The target is a bacterial DUF433 domain-containing protein.

Target sequence: MQWRNQIERNPRIMCGKPVIKGTRITVELIVEMLGAGSTEQDILASYPHLKPEHVRAALAFAAASLASDEVILLDEQVA

Starting minibinder: SGERRARMRRTKELILLMLIRTVEVMNNPNDQEAKQKMKDLVKELEKVADKKDVDKLADAVEKFAKEPKKYLSDVVRALLKIYRKALQ

Folding the sequences together gives this model.
């Protein structure tokens, strides 16, 4: 929902991979750190310029990307 | 086969919904509706994913509902394992 203002792509930054706006920190890195056992607090400690909403925006973006071919555009309520 | 693709598509759909609910709980730890929706999604994933993997997700979701900041990583890890297996 609110990730649009916090995620950007720029061909000159990380080969166009989605990054936290104004940084070189990719959505992929955040998701991989969480999957490897890092907490939100661990990530924020490693990247002091990030805020909790950045980690949550990365997850929301990753969710949208998983369904990009057909189901990503869920404008309706989810049961 | 078409049946395998339908299962993979449904699994991705359920993971998407789970991540949405997970972020909602992170933004508001008192959102009991989002927590209940996560539990319901575990039941739906039981229909399409490996039992052992879903059991780990269920445990992670139960802990996450009580202490979201502490157990977010466990939920993400369990979802990634289900996702990666669906790609195989």
């Amino acid at each position: 929902m609110q990730w649009r203002n916090q995620i950007e792509r720029n061909p000159r930054i990380m080969c166009g991979k989605p990054v936290i706006k104004g940084t070189r920190i990719t959505v992929e890195l955040i998701v991989e750190m969480l999957g490897a056992g890092s907490t939100e607090q661990d990530i924020l400690a490693s990247y002091p310029h990030l805020k909790p909403e950045h980690v949550r925006a990365a997850l929301a973006f990753a969710a949208a990307s998983l369904a990009s071919d057909e189901v990503i555009l869920l404008d309706e309520q989810v049961a | 086969s078409g049946e395998r693709r339908a299962r993979m598509r449904r699994t991705k759909e359920l993971i998407l919904l789970m991540l949405i609910r997970t972020v909602e709980v992170m933004n508001n730890p008192n959102d009991q509706e989002a927590k209940q929706k996560m539990k319901d999604l575990v039941k739906e994933l039981e229909k399409v994913a490996d039992k052992k993997d879903v059991d780990k997700l269920a445990d992670a979701v139960e802990k996450f509902a009580k202490e979201p900041k502490k157990y977010l990583s466990d939920v993400v890890r369990a979802l990634l394992k289900i996702y990666r297996k669906a790609l195989q």

All structures and binding outcomes here are predictions from a modeled interface, not measurements.

## Round 1: N27D

N27D puts an acid on binder helix 1, where N27 hydrogen-bonds to target R56. Per the model, the swap appears to compromise binding, so the starting design remains the current lead. The variant has no reliable placement on the target. A negative charge might seem to suit arginine, but this site may prefer the neutral amide.

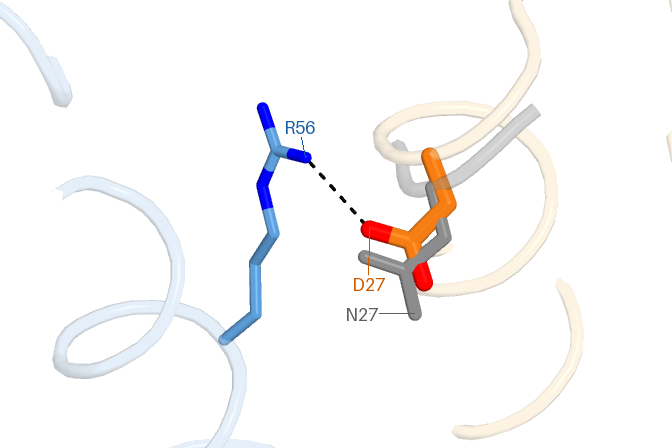
N27D beside target R56, with the old side chain in gray, the new one in orange and the target in blue. Throughout, dashed lines are the polar contacts of just the one model drawn; the text counts only contacts that most of the models share.

## Round 2: R9K

R9K changes a helix 1 residue that makes no lasting contact with the target. Predicted effect on the binder's hold: neither tighter nor looser. K9 keeps the positive charge and also stays off the interface, which probably explains the tie. R9 stays.

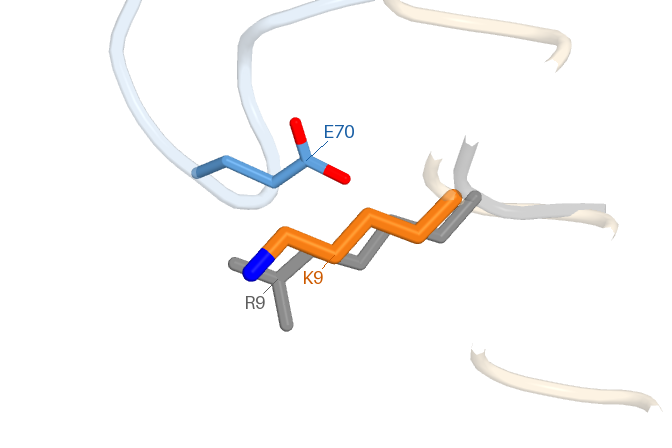
R9K, shown with target E70.

## Round 3: V76L

V76L enlarges a helix 4 side chain that rests against target L34. Swapped into the current lead, it is predicted to impair binding severely, and it is dropped. The model cannot place this variant with confidence. Leucine branches one carbon farther from the backbone than valine, a shape that may fit poorly here.

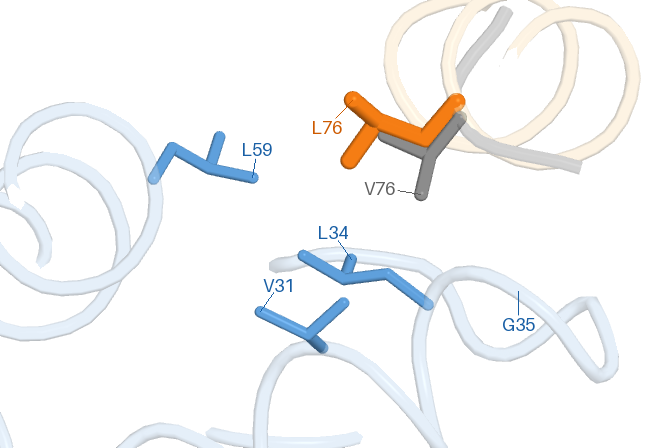
V76L among target V31, L34, G35 and L59.

## Round 4: N27I

N27I replaces the amide that hydrogen-bonds to target R56 with a branched hydrocarbon. In this binder, the swap sharply reduces predicted binding and leaves no dependable docking. Isoleucine's side chain cannot hydrogen-bond, and together with N27D this suggests a need for a polar but uncharged group. N27 stays.

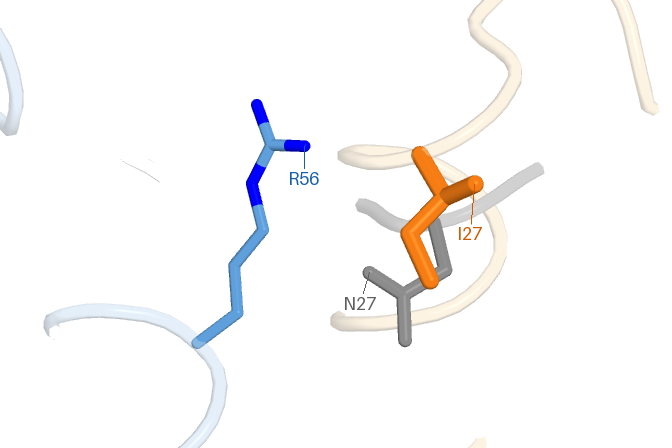
N27I next to target R56.

## Round 5: Y83H

Y83H shrinks the helix 4 ring that lies against target L66. Per the prediction, the swap appears to be neutral. H83 still meets L66, so a smaller aromatic ring seems sufficient for that contact. The current lead keeps Y83.

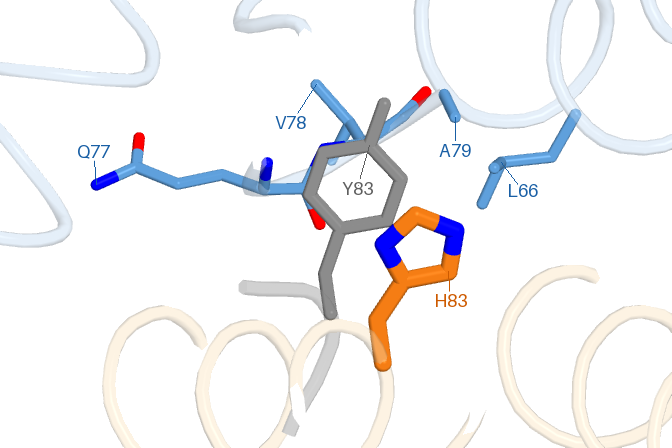
Y83H with target L66, Q77, V78 and A79.

## Round 6: L19F

L19F brings an aromatic ring to helix 1, where L19 sits on target A63. The modeled hold on the target is looser, and the swap is set aside. Its contacts are uncertain, but a rigid ring may be too bulky where the binder closely approaches the target helix.

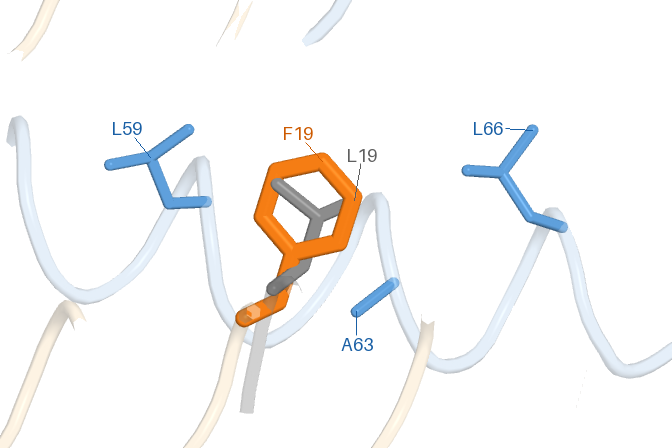
L19F facing target L59, A63 and L66.

## Round 7: R77W

R77W replaces a helix 4 arginine that lies over target G35 and hydrogen-bonds to its backbone. Introduced into the current lead, the change impairs predicted binding, and no trustworthy bound arrangement emerges. Glycine leaves the backbone accessible, and a flexible arginine probably reaches it more easily than a stiff indole does. R77 stays.

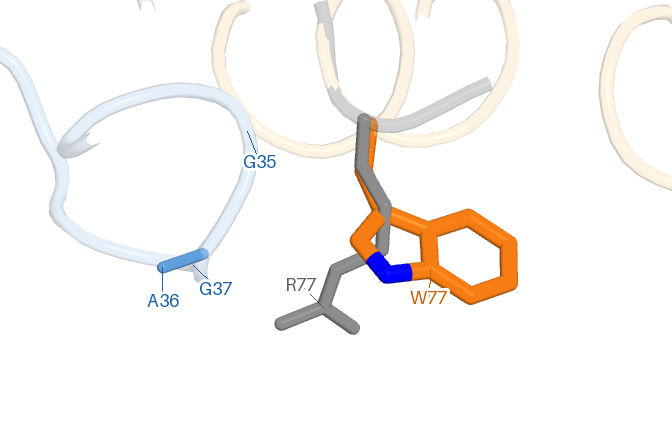
R77W alongside target G35, A36 and G37.

## Round 8: M26Q

M26Q alters a helix 1 residue that leans on target R56 and also hydrogen-bonds to it through the binder's backbone. In this binder, M26Q greatly reduces computed binding and is discarded. The complex is too uncertain to show new contacts. Glutamine has the same backbone, so the likelier cost is losing methionine's nonpolar surface against the arginine's carbon chain.

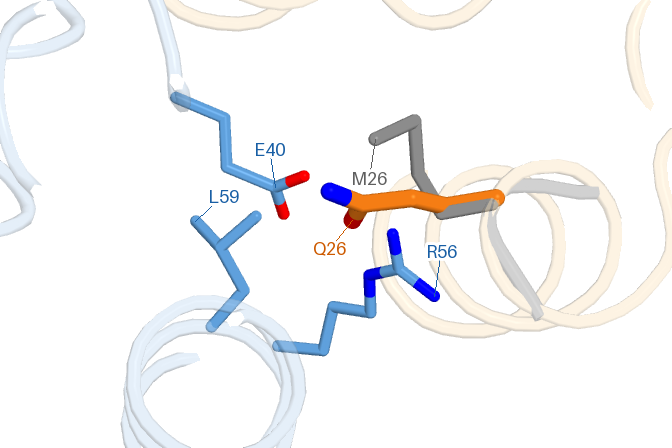
M26Q overlaid on the current lead's pose, with target E40, R56 and L59.

## Round 9: I15T

I15T puts a smaller, more polar residue on helix 1, where I15 touches target L66. Per the model, it appears to compromise binding, so I15 stays. The variant's position is unresolved, but threonine's shorter reach and hydroxyl plausibly make it a poorer partner for leucine.

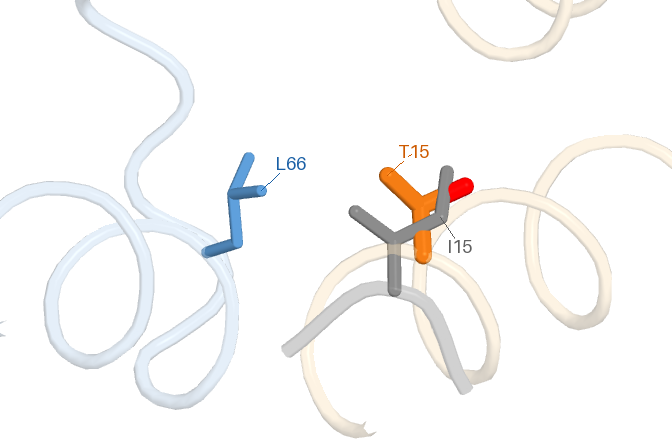
I15T beside target L66.

## Round 10: D31N

D31N removes a charge from a binder loop residue with no persistent target contact. Expected effect on the binder's hold: essentially none. N31 likewise finds no partner, so this charge seems to matter little to the interface. The swap is not carried forward.

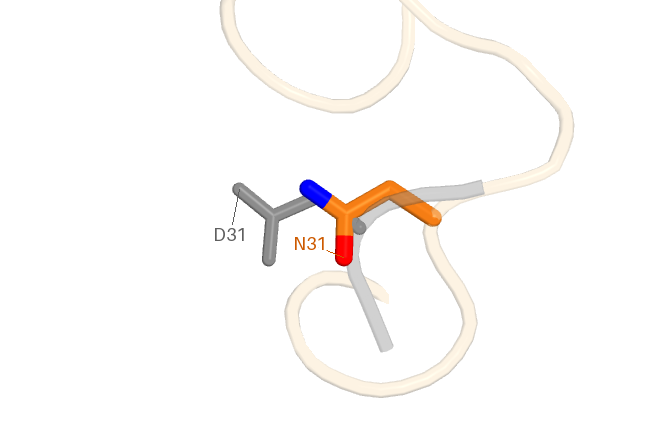
D31N, with no target residue near enough to draw.

## Round 11: V76I

V76I adds one carbon to the helix 4 valine that contacts target L34. Swapped into the current lead, it boosts predicted binding and is kept. I76 retains L34 and also reaches target L59, while binder L19 picks up target A62. Isoleucine keeps valine's branch near the backbone and extends one arm. Since the equally large leucine fares much worse, shape probably matters more than volume.

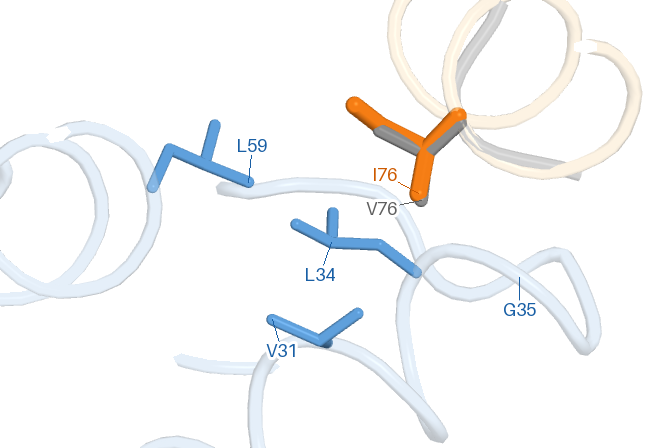
V76I among target V31, L34, G35 and L59.

## Round 12: L16R

L16R puts a charged residue on helix 1, where L16 now touches target A63, L66, A67 and L74. In this binder, the swap greatly boosts predicted binding, and it joins V76I in the current lead.

R16 keeps A63, L66 and A67 but gives up L74. On helix 4, binder Y83 gains target L73, and binder R84 and L87 gain target L74. Arginine's carbon chain can evidently stand in for leucine against the target helix. The benefit may be indirect, with the target loop carrying L73 and L74 settling against helix 4, as R16 itself shows no salt bridge.

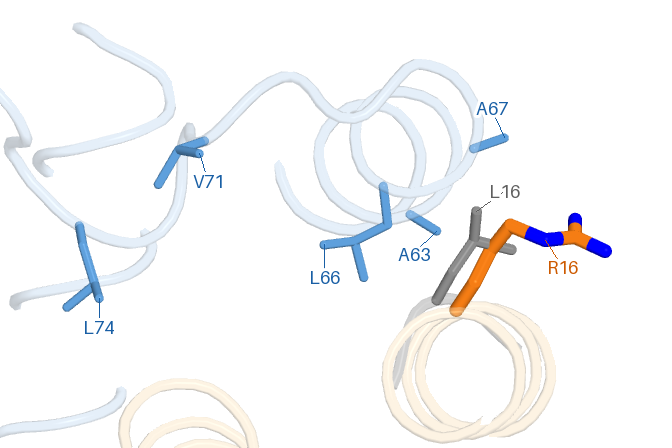
L16R with target A63, L66, A67, V71 and L74.

## Round 13: L19R

L19R makes the same substitution one turn along helix 1, where L19 covers target A62 and A63. Per the prediction, it appears to compromise binding badly, and L19 stays. No reliable complex emerges. Taken with L19F, this suggests a snug nonpolar site with little room for extra bulk or a buried charge.

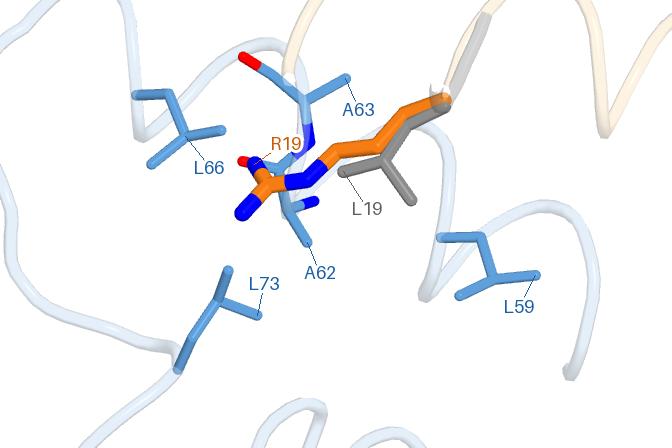
L19R overlaid on the current lead's pose, with target L59, A62, A63, L66 and L73.

## Round 14: S73V

S73V replaces a small helix 4 serine that sits against G37 in a target loop. The modeled hold becomes far looser, and the swap is dropped. The variant cannot be placed with any certainty. Serine and glycine allow a close approach between the chains, which a branched valine may obstruct.

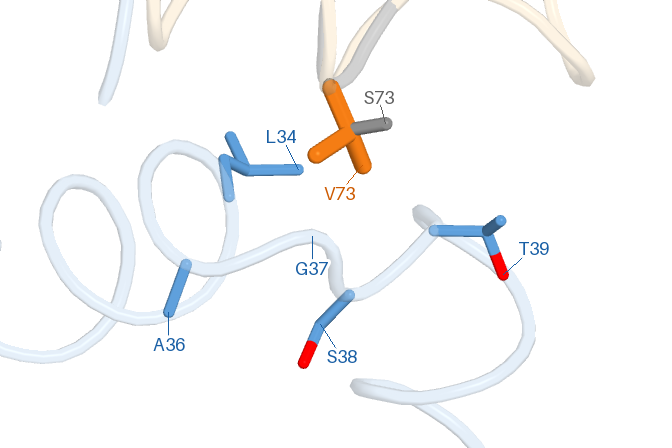
S73V overlaid on the current lead's pose, with target L34, A36, G37, S38 and T39.

## Round 15: K12M

K12M removes the helix 1 lysine that forms a salt bridge with target D69. Placed in the current lead, it leaves predicted binding about the same. M12 only grazes target L66, and binder L87 loses target L74. The bridge may be exposed to water and worth little, though the contacts do not fully explain the tie. K12 stays.

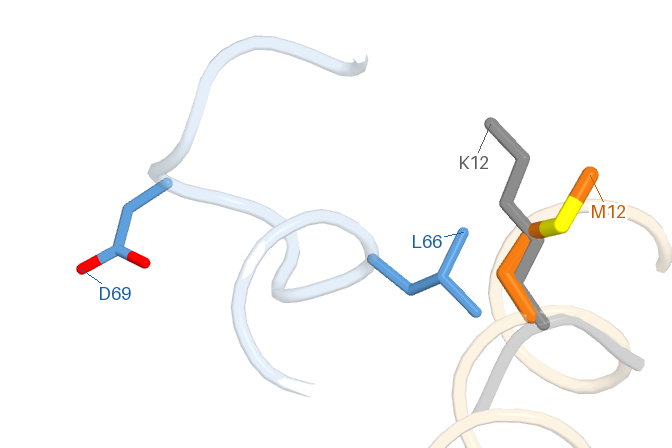
K12M near target L66 and D69.

## Round 16: Y83D

Y83D puts a short acid on helix 4, where Y83 now spans target L66, L73 and L74. In this binder, the swap reduces computed binding and is not kept. D83 still touches L73 and L74 but loses L66, and the salt bridge from binder K12 to target D69 disappears. Histidine preserves the L66 contact in an earlier design, so aspartate's short reach and its charge among leucines are the likely problems.

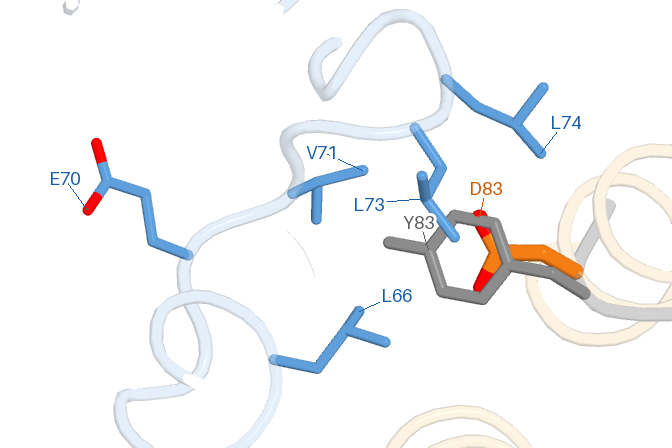
Y83D with target L66, E70, V71, L73 and L74.

## The final design and what the target favors

The best-ranked variant is L16R+V76I, predicted to bind far better than the starting design, with a confidently modeled interface.

Final sequence: SGERRARMRRTKELIRLMLIRTVEVMNNPNDQEAKQKMKDLVKELEKVADKKDVDKLADAVEKFAKEPKKYLSDVIRALLKIYRKALQ

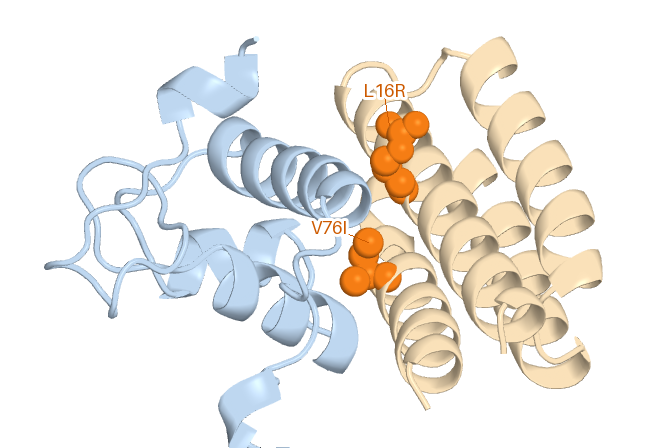
The whole final complex, with the target in pale blue, the binder in pale orange and the changed side chains R16 and I76 as orange spheres.

The predictions favor two binder helices covering a mostly nonpolar target surface. On helix 1, they favor a hydrophobic I15 against target L66, arginine at 16 along target A63, L66 and A67, and leucine at 19 over target A62 and A63. Target R56 is best met by a nonpolar M26 and a neutral, hydrogen-bonding N27.

On helix 4, they favor a small residue at 73 against target G37, isoleucine at 76 against target L34 and L59, arginine at 77 over target G35, and an aromatic ring at 83 that reaches target L66. Binder V23, L72, L80 and L87 add nonpolar contacts, and binder R84 forms a salt bridge with target E32, though none of these is varied. The swaps tried at binder positions 9, 12 and 31 make little predicted difference.

In the binder, the predictions disfavor a ring or charge at 19, valine at 73, leucine at 76, tryptophan at 77, polar replacements at 15 and 26, isoleucine at 27, and aspartate at 27 or 83.